# Designing a minibinder for RimI

The target is ribosomal protein S18 acetylase RimI from Rubritalea.

Target sequence: MHSFSNITIRPARASDLEWLDPFYESQMRPYVELTHEWDTAKFREYFAPEASSIIQEGGEDIGLLVVVEREDGFYIRDILLKPEWQGRGIGSHLLRQVLDRADRKGRQVRLRVLKGNPAIRLYHRLGFTEEEELENCYQLARLLRGV

Starting binder sequence: MKEYTEKEILEKVKSFSKKSKEYVEKVIELKKKFKKSKGEGKEKYKKQLSDVVEDYLELGFDGGPQFMIVARFAKQRLEEVEAE

Modelled complex:
Amino acid sequence: MHSFSNITIRPARASDLEWLDPFYESQMRPYVELTHEWDTAKFREYFAPEASSIIQEGGEDIGLLVVVEREDGFYIRDILLKPEWQGRGIGSHLLRQVLDRADRKGRQVRLRVLKGNPAIRLYHRLGFTEEEELENCYQLARLLRGV
Amino acid sequence: MKEYTEKEILEKVKSFSKKSKEYVEKVIELKKKFKKSKGEGKEKYKKQLSDVVEDYLELGFDGGPQFMIVARFAKQRLEEVEAE
């Protein structure tokens, strides 16, 4: 279970939208509705296969990883797992893989996190600091050493 | 966000993963041991509770609703222990 050797990622395809749309809603709606109304069309507009990866275990699709690579670094938009795969350390494993890749490329990493989300403590432990406070969230940045 | 009592969280986690339920039970157990202890025993259980909170951040982080609920409950119990 904690051996992550069977955890892989594959590029998303346009056809993944059919299962991703209801999946994304099931995982994100409870969080979004803590601060604002759910917009049923937003994920379909937001879905960018070129920035999206499907998380797999033994070839089975188990989640979504969205990392946007820009000139100024990586932007982590989503790390989501199907419920039966949650609570096993897979999310933090993948997060560390993204951070390791960014470090190898000399790139900063940014993300947004809702205020009150316990993940903020994990992000701080991994070297993220508050870059900007927004109305409902913080933008956190993991800067290069010495910056 | 909603703060859960021990009674409320135990009811809520019935539908969660086995590991999330185990973490909630461990948090409740460690706080109980802390309250029954004195001196070095209190520091021991405070440290163990802190370790459980940190472990769940690693294990439970995957963006699911279970993570939000359990992690917040655990952190609140640690804060209560630290305030004593």
């Amino acid at each position: 279970m904690h051996s992550f050797s069977n955890i892989t990622i594959r590029p998303a395809r346009a056809s993944d939208l059919e299962w991703l749309d209801p999946f994304y809603e099931s995982q994100m709606r409870p969080y979004v509705e803590l601060t604002h109304e759910w917009d049923t069309a937003k994920f379909r507009e937001y879905f960018a296969p070129e920035a999206s990866s499907i998380i797999q275990e033994g070839g089975e699709d188990i989640g979504l990883l969205v990392v946007v690579e820009r000139e100024d670094g990586f932007y982590i938009r989503d790390i989501l797992l199907k419920p039966e795969w949650q609570g096993r350390g897979i999310g933090s494993h993948l997060l560390r893989q993204v951070l390791d890749r960014a470090d190898r490329k000399g790139r900063q990493v940014r993300l947004r996190v809702l205020k009150g989300n316990p993940a903020i403590r994990l992000y701080h432990r991994l070297g993220f600091t508050e870059e900007e406070e927004l109305e409902n969230c913080y933008q956190l940045a993991r800067l290069l050493r010495g910056v | 966000m909603k703060e859960y009592t021990e009674k409320e969280i135990l009811e809520k986690v019935k539908s969660f993963s086995k590991k999330s339920k185990e973490y909630v039970e461990k948090v409740i157990e460690l706080k109980k041991k802390f309250k029954k202890s004195k001196g070095e025993g209190k520091e021991k259980y405070k440290k163990q509770l802190s370790d459980v909170v940190e472990d769940y951040l690693e294990l439970g982080f995957d963006g699911g609703p279970q993570f939000m609920i359990v992690a917040r409950f655990a952190k609140q119990r640690l804060e209560e222990v630290e305030a004593e």

All structures and binding outcomes here are computed predictions, not measurements.

## Helix 3 and the target's arginines

Problem: The binder's E54, in helix 3, forms salt bridges with the target's R121 and R125. Does E54→D compromise predicted binding?

Solution: It doesn't; it greatly strengthens it in the model, making this the best design so far. D54 keeps both salt bridges and packs against R125, while the binder's S50 gains a hydrogen bond to R121. The shorter side chain probably positions the same charge better.

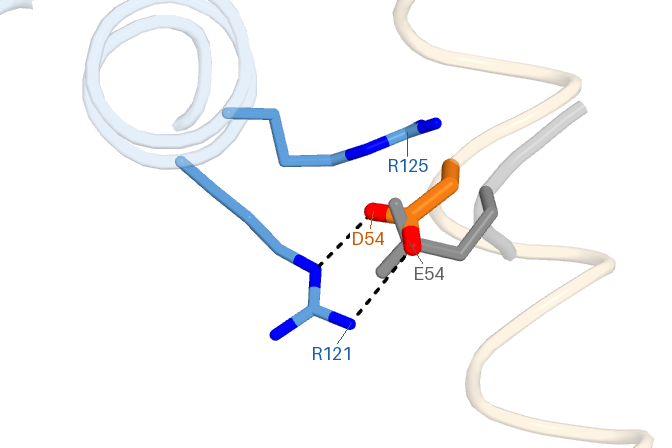
E54→D beside the target's R121 and R125, with the old side chain gray, the new one orange and target residues blue. Throughout, dashed lines are the polar contacts of just the one model drawn; the text counts only contacts that most of the models share.

Problem: The binder's E58 pairs with the target's R96, rests on L122 and hydrogen-bonds to S92 through its backbone. The binder's K75, in helix 4, lies against the target's P118. What does E58→D + K75→V do to predicted affinity?

Solution: It raises it, and both replacements carry forward. D58 keeps the S92 bond and forms salt bridges with both R96 and R125, while V75 only grazes the target. The added bridge may help, as may removing a positive charge near the target's arginines, but neither replacement is tested alone.

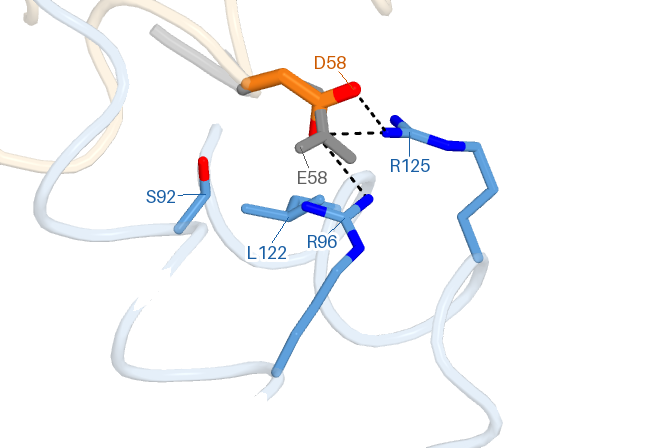
E58→D with the target's S92, R96, L122 and R125.

## The hydrophobic pocket and a site outside the interface

Problem: The binder's F61, in helix 3, sits in a pocket formed by the target's I79, G91, S92, L95, A119, L122 and Y123. How should F61→E rank against the best design so far in predicted binding?

Solution: Far below it. E61 hydrogen-bonds to Y123 but touches only that residue and L122. One polar bond probably cannot repay the lost packing and the cost of placing a charge in a largely hydrophobic pocket.

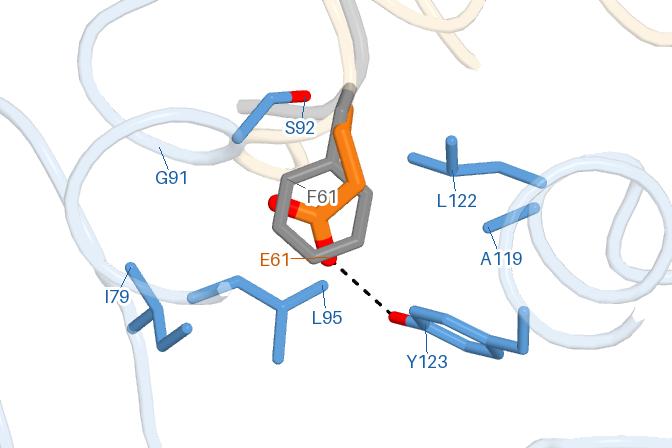
F61→E among the target's I79, L95, A119, L122 and Y123.

Problem: The binder's K18, in helix 2, has no lasting contact with the target. Does K18→E compromise predicted binding?

Solution: No, predicted binding strengthens, and E18 joins the best design so far. It makes no steady contact either. Elsewhere, the binder's F67 gains the target's A119, while the binder's L78 and E82 lose the target's R121. These shifts offer no clear explanation, though a more negative binder may suit this arginine-rich site.

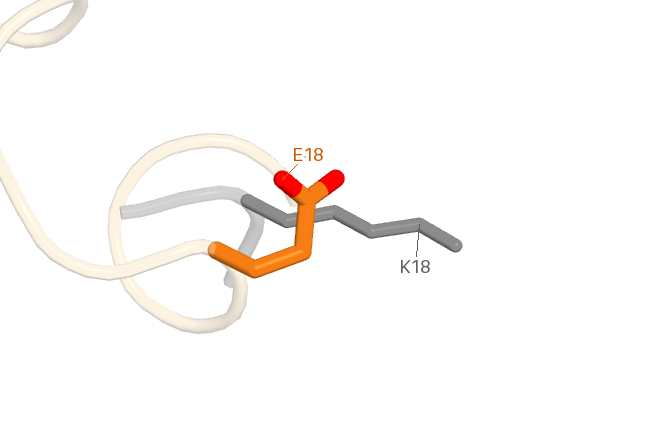
K18→E, with no target residue near enough to draw.

Problem: The binder's F61 fills the pocket, and its E82, in helix 4, just brushes the target's R121. What does F61→I + E82→L do to predicted affinity?

Solution: It lowers it. I61 reaches only the target's G91, S92 and L122, and L82 has no steady partner. The binder's F67 also leaves the target's P118 and A119. An underfilled pocket is a plausible cause, although L82 may contribute.

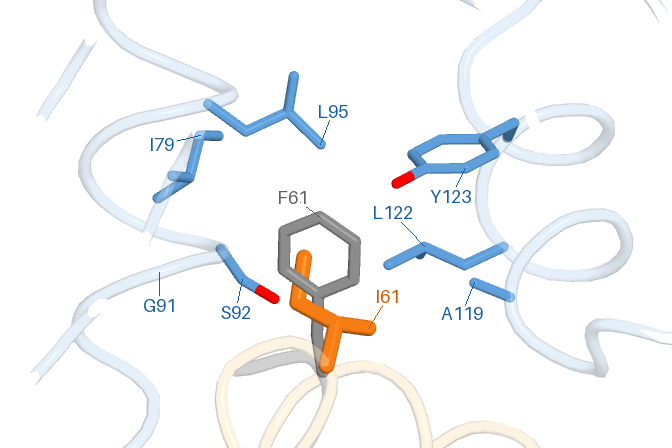
F61→I among the target's G91, S92, L95, L122 and Y123.

## Packing against the target's loops

Problem: The binder's L59, in helix 3, lies against the target's G87 and R88 and shares a backbone hydrogen bond with G89. Where should L59→N rank in predicted binding?

Solution: Far below the best design so far. The backbone bond survives, but the side-chain packing disappears. Leucine's nonpolar surface probably covers this loop in a way that polar asparagine cannot.

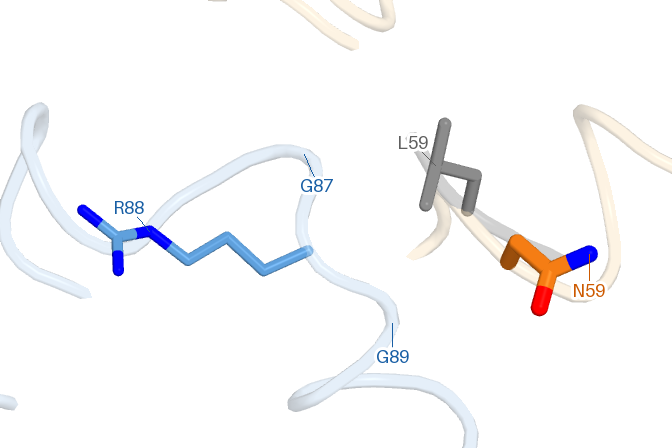
L59→N beside the target's G87, R88 and G89.

Problem: The binder's M68, in helix 4, packs against the target's Y31, N117 and P118. Does M68→P compromise predicted binding?

Solution: Yes, severely, according to the model. P68 retains only Y31, and the binder's L57 loses the target's P118. Proline lacks methionine's reach and cannot donate a helical backbone hydrogen bond, so it may distort the helix too.

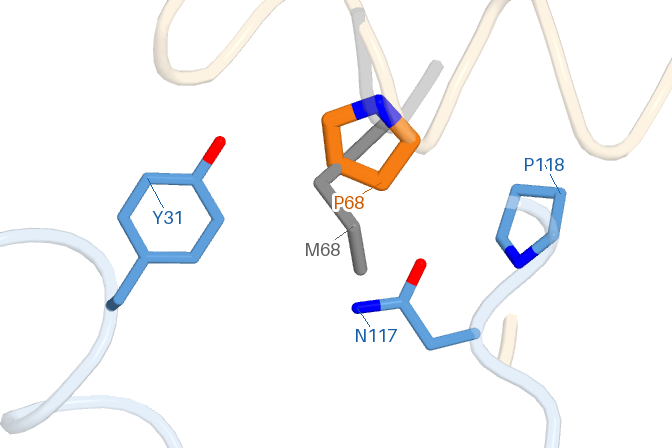
M68→P with the target's Y31, N117 and P118.

## Around the target's R121 and R125

Problem: The binder's D54 pairs with both of the target's arginines here, R121 and R125. What does D54→W do to predicted affinity?

Solution: It lowers it sharply. W54 packs against both but forms no salt bridge. The binder's S50 also loses its bond to R121, and its D58 loses its bridge to R125. The bulky neutral ring seems to disrupt a whole polar network.

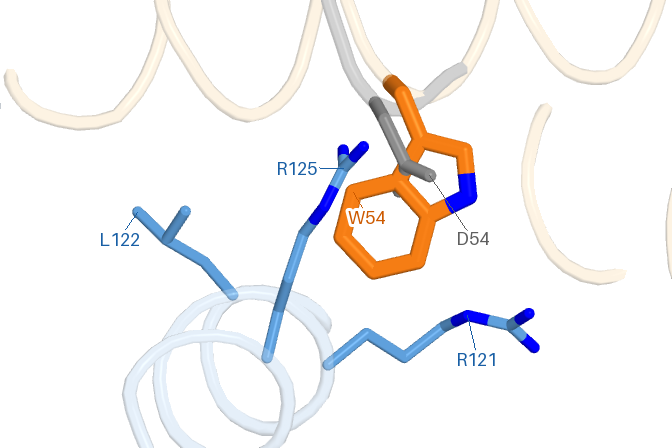
D54→W with the target's R121, L122 and R125.

Problem: The binder's S50, in helix 3, hydrogen-bonds to the target's R121. How should S50→Y rank in predicted binding?

Solution: Far below the best design so far. Y50 rests against R121 without the hydrogen bond. Tyrosine also carries a hydroxyl, but probably holds it too far out to stand in for serine's.

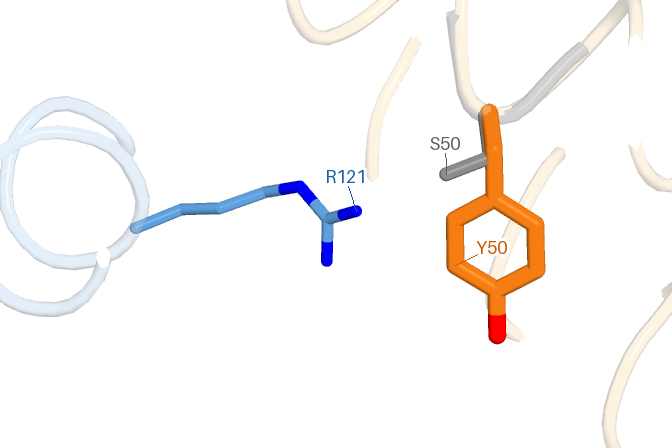
S50→Y beside the target's R121.

Problem: Between them, the binder's D54 and D58 form salt bridges with the target's R96, R121 and R125. Does D54→Q + D58→V compromise predicted binding?

Solution: Yes, predicted binding is much weaker. Q54 hydrogen-bonds to R125 and V58 keeps the backbone bond to the target's S92, but all their salt bridges are gone. Neutral side chains appear to be poor partners for these arginines, though the loss cannot be divided between the two replacements.

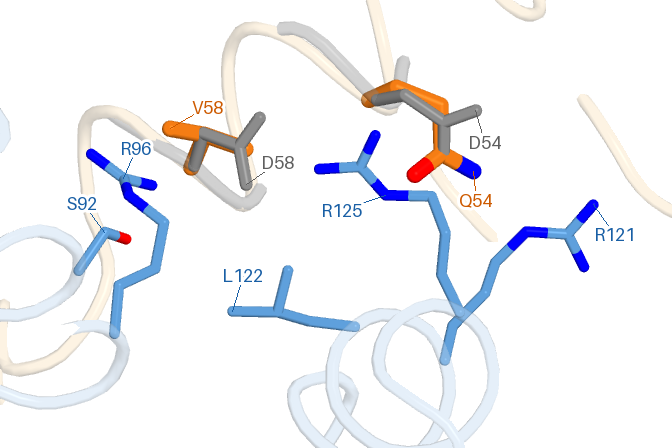
D54→Q + D58→V with the target's S92, R96, R121 and R125.

## Helix 4 and the loop before it

Problem: The binder's M68 spans the target's Y31, N117 and P118. What does M68→S do to predicted affinity?

Solution: It lowers it, though less than proline does. S68 hardly reaches Y31 and P118, and the binder's F67 slips off the target's P118 and A119. Together, the two replacements suggest that this position needs a long nonpolar side chain.

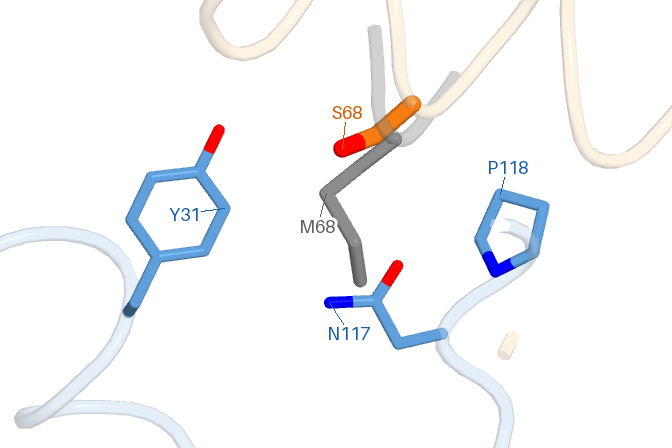
M68→S with the target's Y31, N117 and P118.

Problem: The binder's loop residue G63 skims the target's Q86, and its R72, in helix 4, hydrogen-bonds to the backbone of the target's G116. Where should G63→A + R72→Y rank in predicted binding?

Solution: Below the best design so far. A63 only brushes the target's Q86 and G87, and Y72 trades the hydrogen bond for faint contact with G116 and P118. The lost bond may be responsible, or alanine may strain the loop.

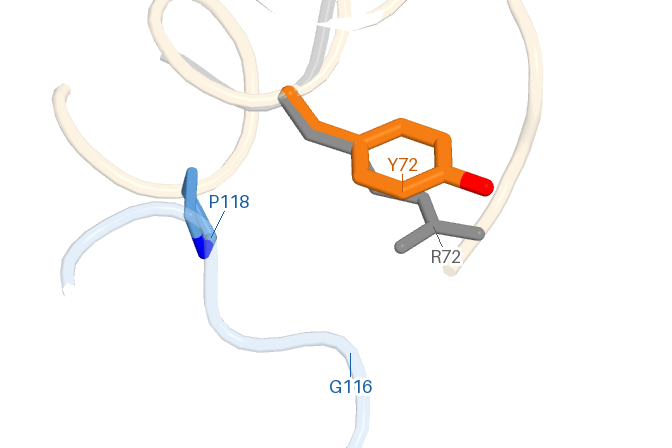
R72→Y beside the target's G116 and P118.

## The pocket and its surroundings

Problem: The binder's F61 extends across the pocket to the target's I79, L95 and Y123. Does F61→T compromise predicted binding?

Solution: Yes, the model shows a large loss. T61 hydrogen-bonds to the target's S92 and packs only against L122. As with glutamate, a new polar bond seems a poor exchange for a ring that fills the space.

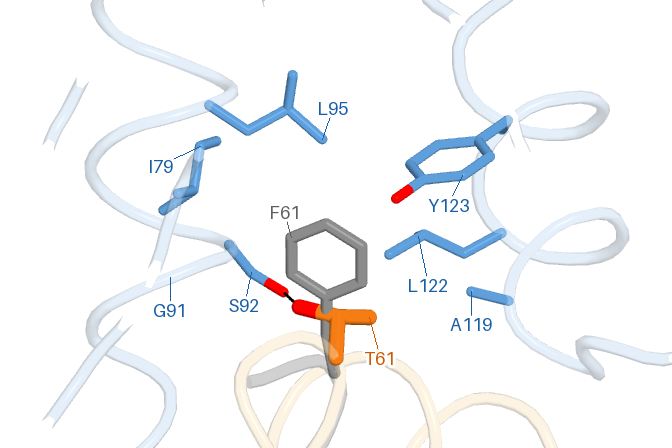
F61→T among the target's I79, S92, L95, L122 and Y123.

Problem: The binder's G64, in the loop before helix 4, makes a backbone hydrogen bond to the target's Y31. What does G64→D do to predicted affinity?

Solution: It lowers it greatly. D64 bonds and packs with the target's Q86 instead. The binder's F67 loses the target's P118 and A119, and the binder's M68 loses the target's N117. Adding a side chain probably reshapes the turn and displaces the start of helix 4.

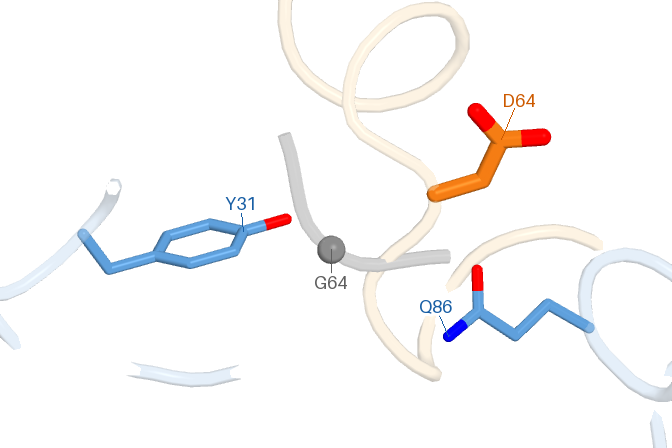
G64→D with the target's Y31 and Q86.

Problem: The binder's S50 hydrogen-bonds to the target's R121, and its V75 lightly touches that arginine and P118. How should S50→R + V75→P rank in predicted binding?

Solution: Far below the best design so far. The model finds no reliable bound arrangement, so contacts cannot explain the result. R50 could repel R121 and P75 could kink helix 4, but both are conjectures.

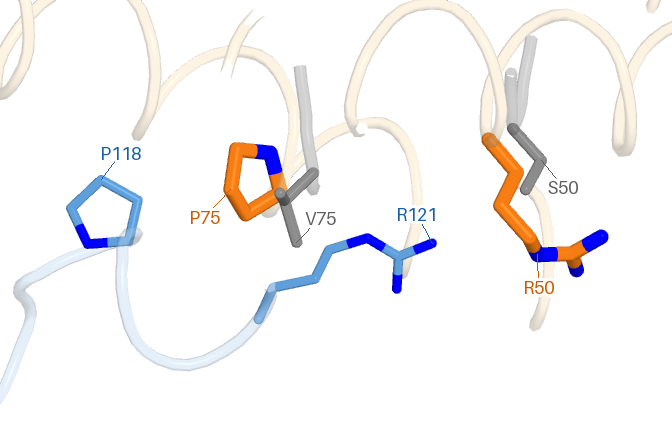
S50→R + V75→P with the target's P118 and R121.

Problem: The binder's D58 bridges the target's R96 and R125, and its F61 occupies the adjacent pocket. Does D58→E + F61→I compromise predicted binding?

Solution: Yes, predicted binding weakens. E58 keeps R96 but loses R125, and I61 misses the target's I79, L95 and A119. Both designs containing I61 fall behind, which suggests incomplete pocket filling, though neither isolates that replacement.

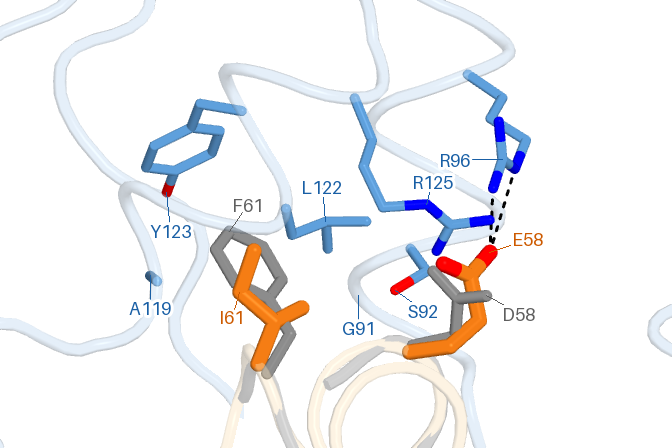
D58→E + F61→I with the target's S92, R96, A119, L122, Y123 and R125.

## What this target wants from a binder

The best design overall carries K18→E + E54→D + E58→D + K75→V. It is predicted to bind far better than the start, with a confidently modelled interface.

Final binder sequence: MKEYTEKEILEKVKSFSEKSKEYVEKVIELKKKFKKSKGEGKEKYKKQLSDVVDDYLDLGFDGGPQFMIVARFAVQRLEEVEAE

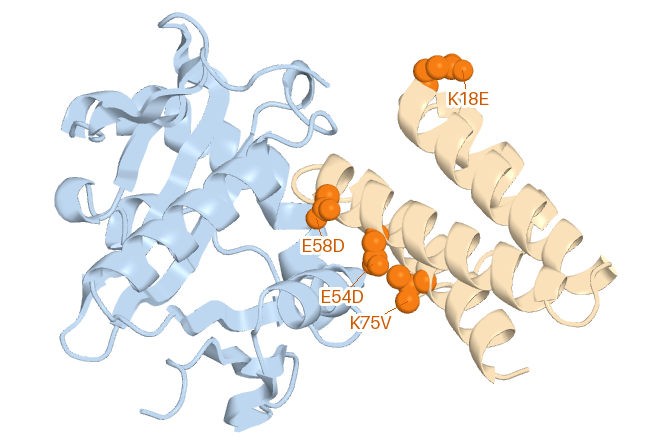
The whole final complex, with the target pale blue, the binder pale orange and the side chains that differ from the start as orange spheres.

The predictions favor short acidic side chains at binder positions 54 and 58, facing the target's R96, R121 and R125, with the evidence clearest for D54. A small hydrogen-bonding residue at 50 completes this network. Away from the interface, they prefer glutamate to lysine at binder position 18, for uncertain reasons.

They also favor a large aromatic side chain at binder position 61 to fill the hydrophobic pocket, leucine at 59 over the target's G87 and R88, and a long nonpolar residue at 68 against the target's Y31, N117 and P118. The binder's G64 appears to preserve the turn, and its R72 may help by bonding to the target's backbone.

The predictions disfavor smaller or polar residues in the pocket, neutral replacements for the acids, bulk at binder positions 50 and 54, aspartate at 64, and proline in helix 4.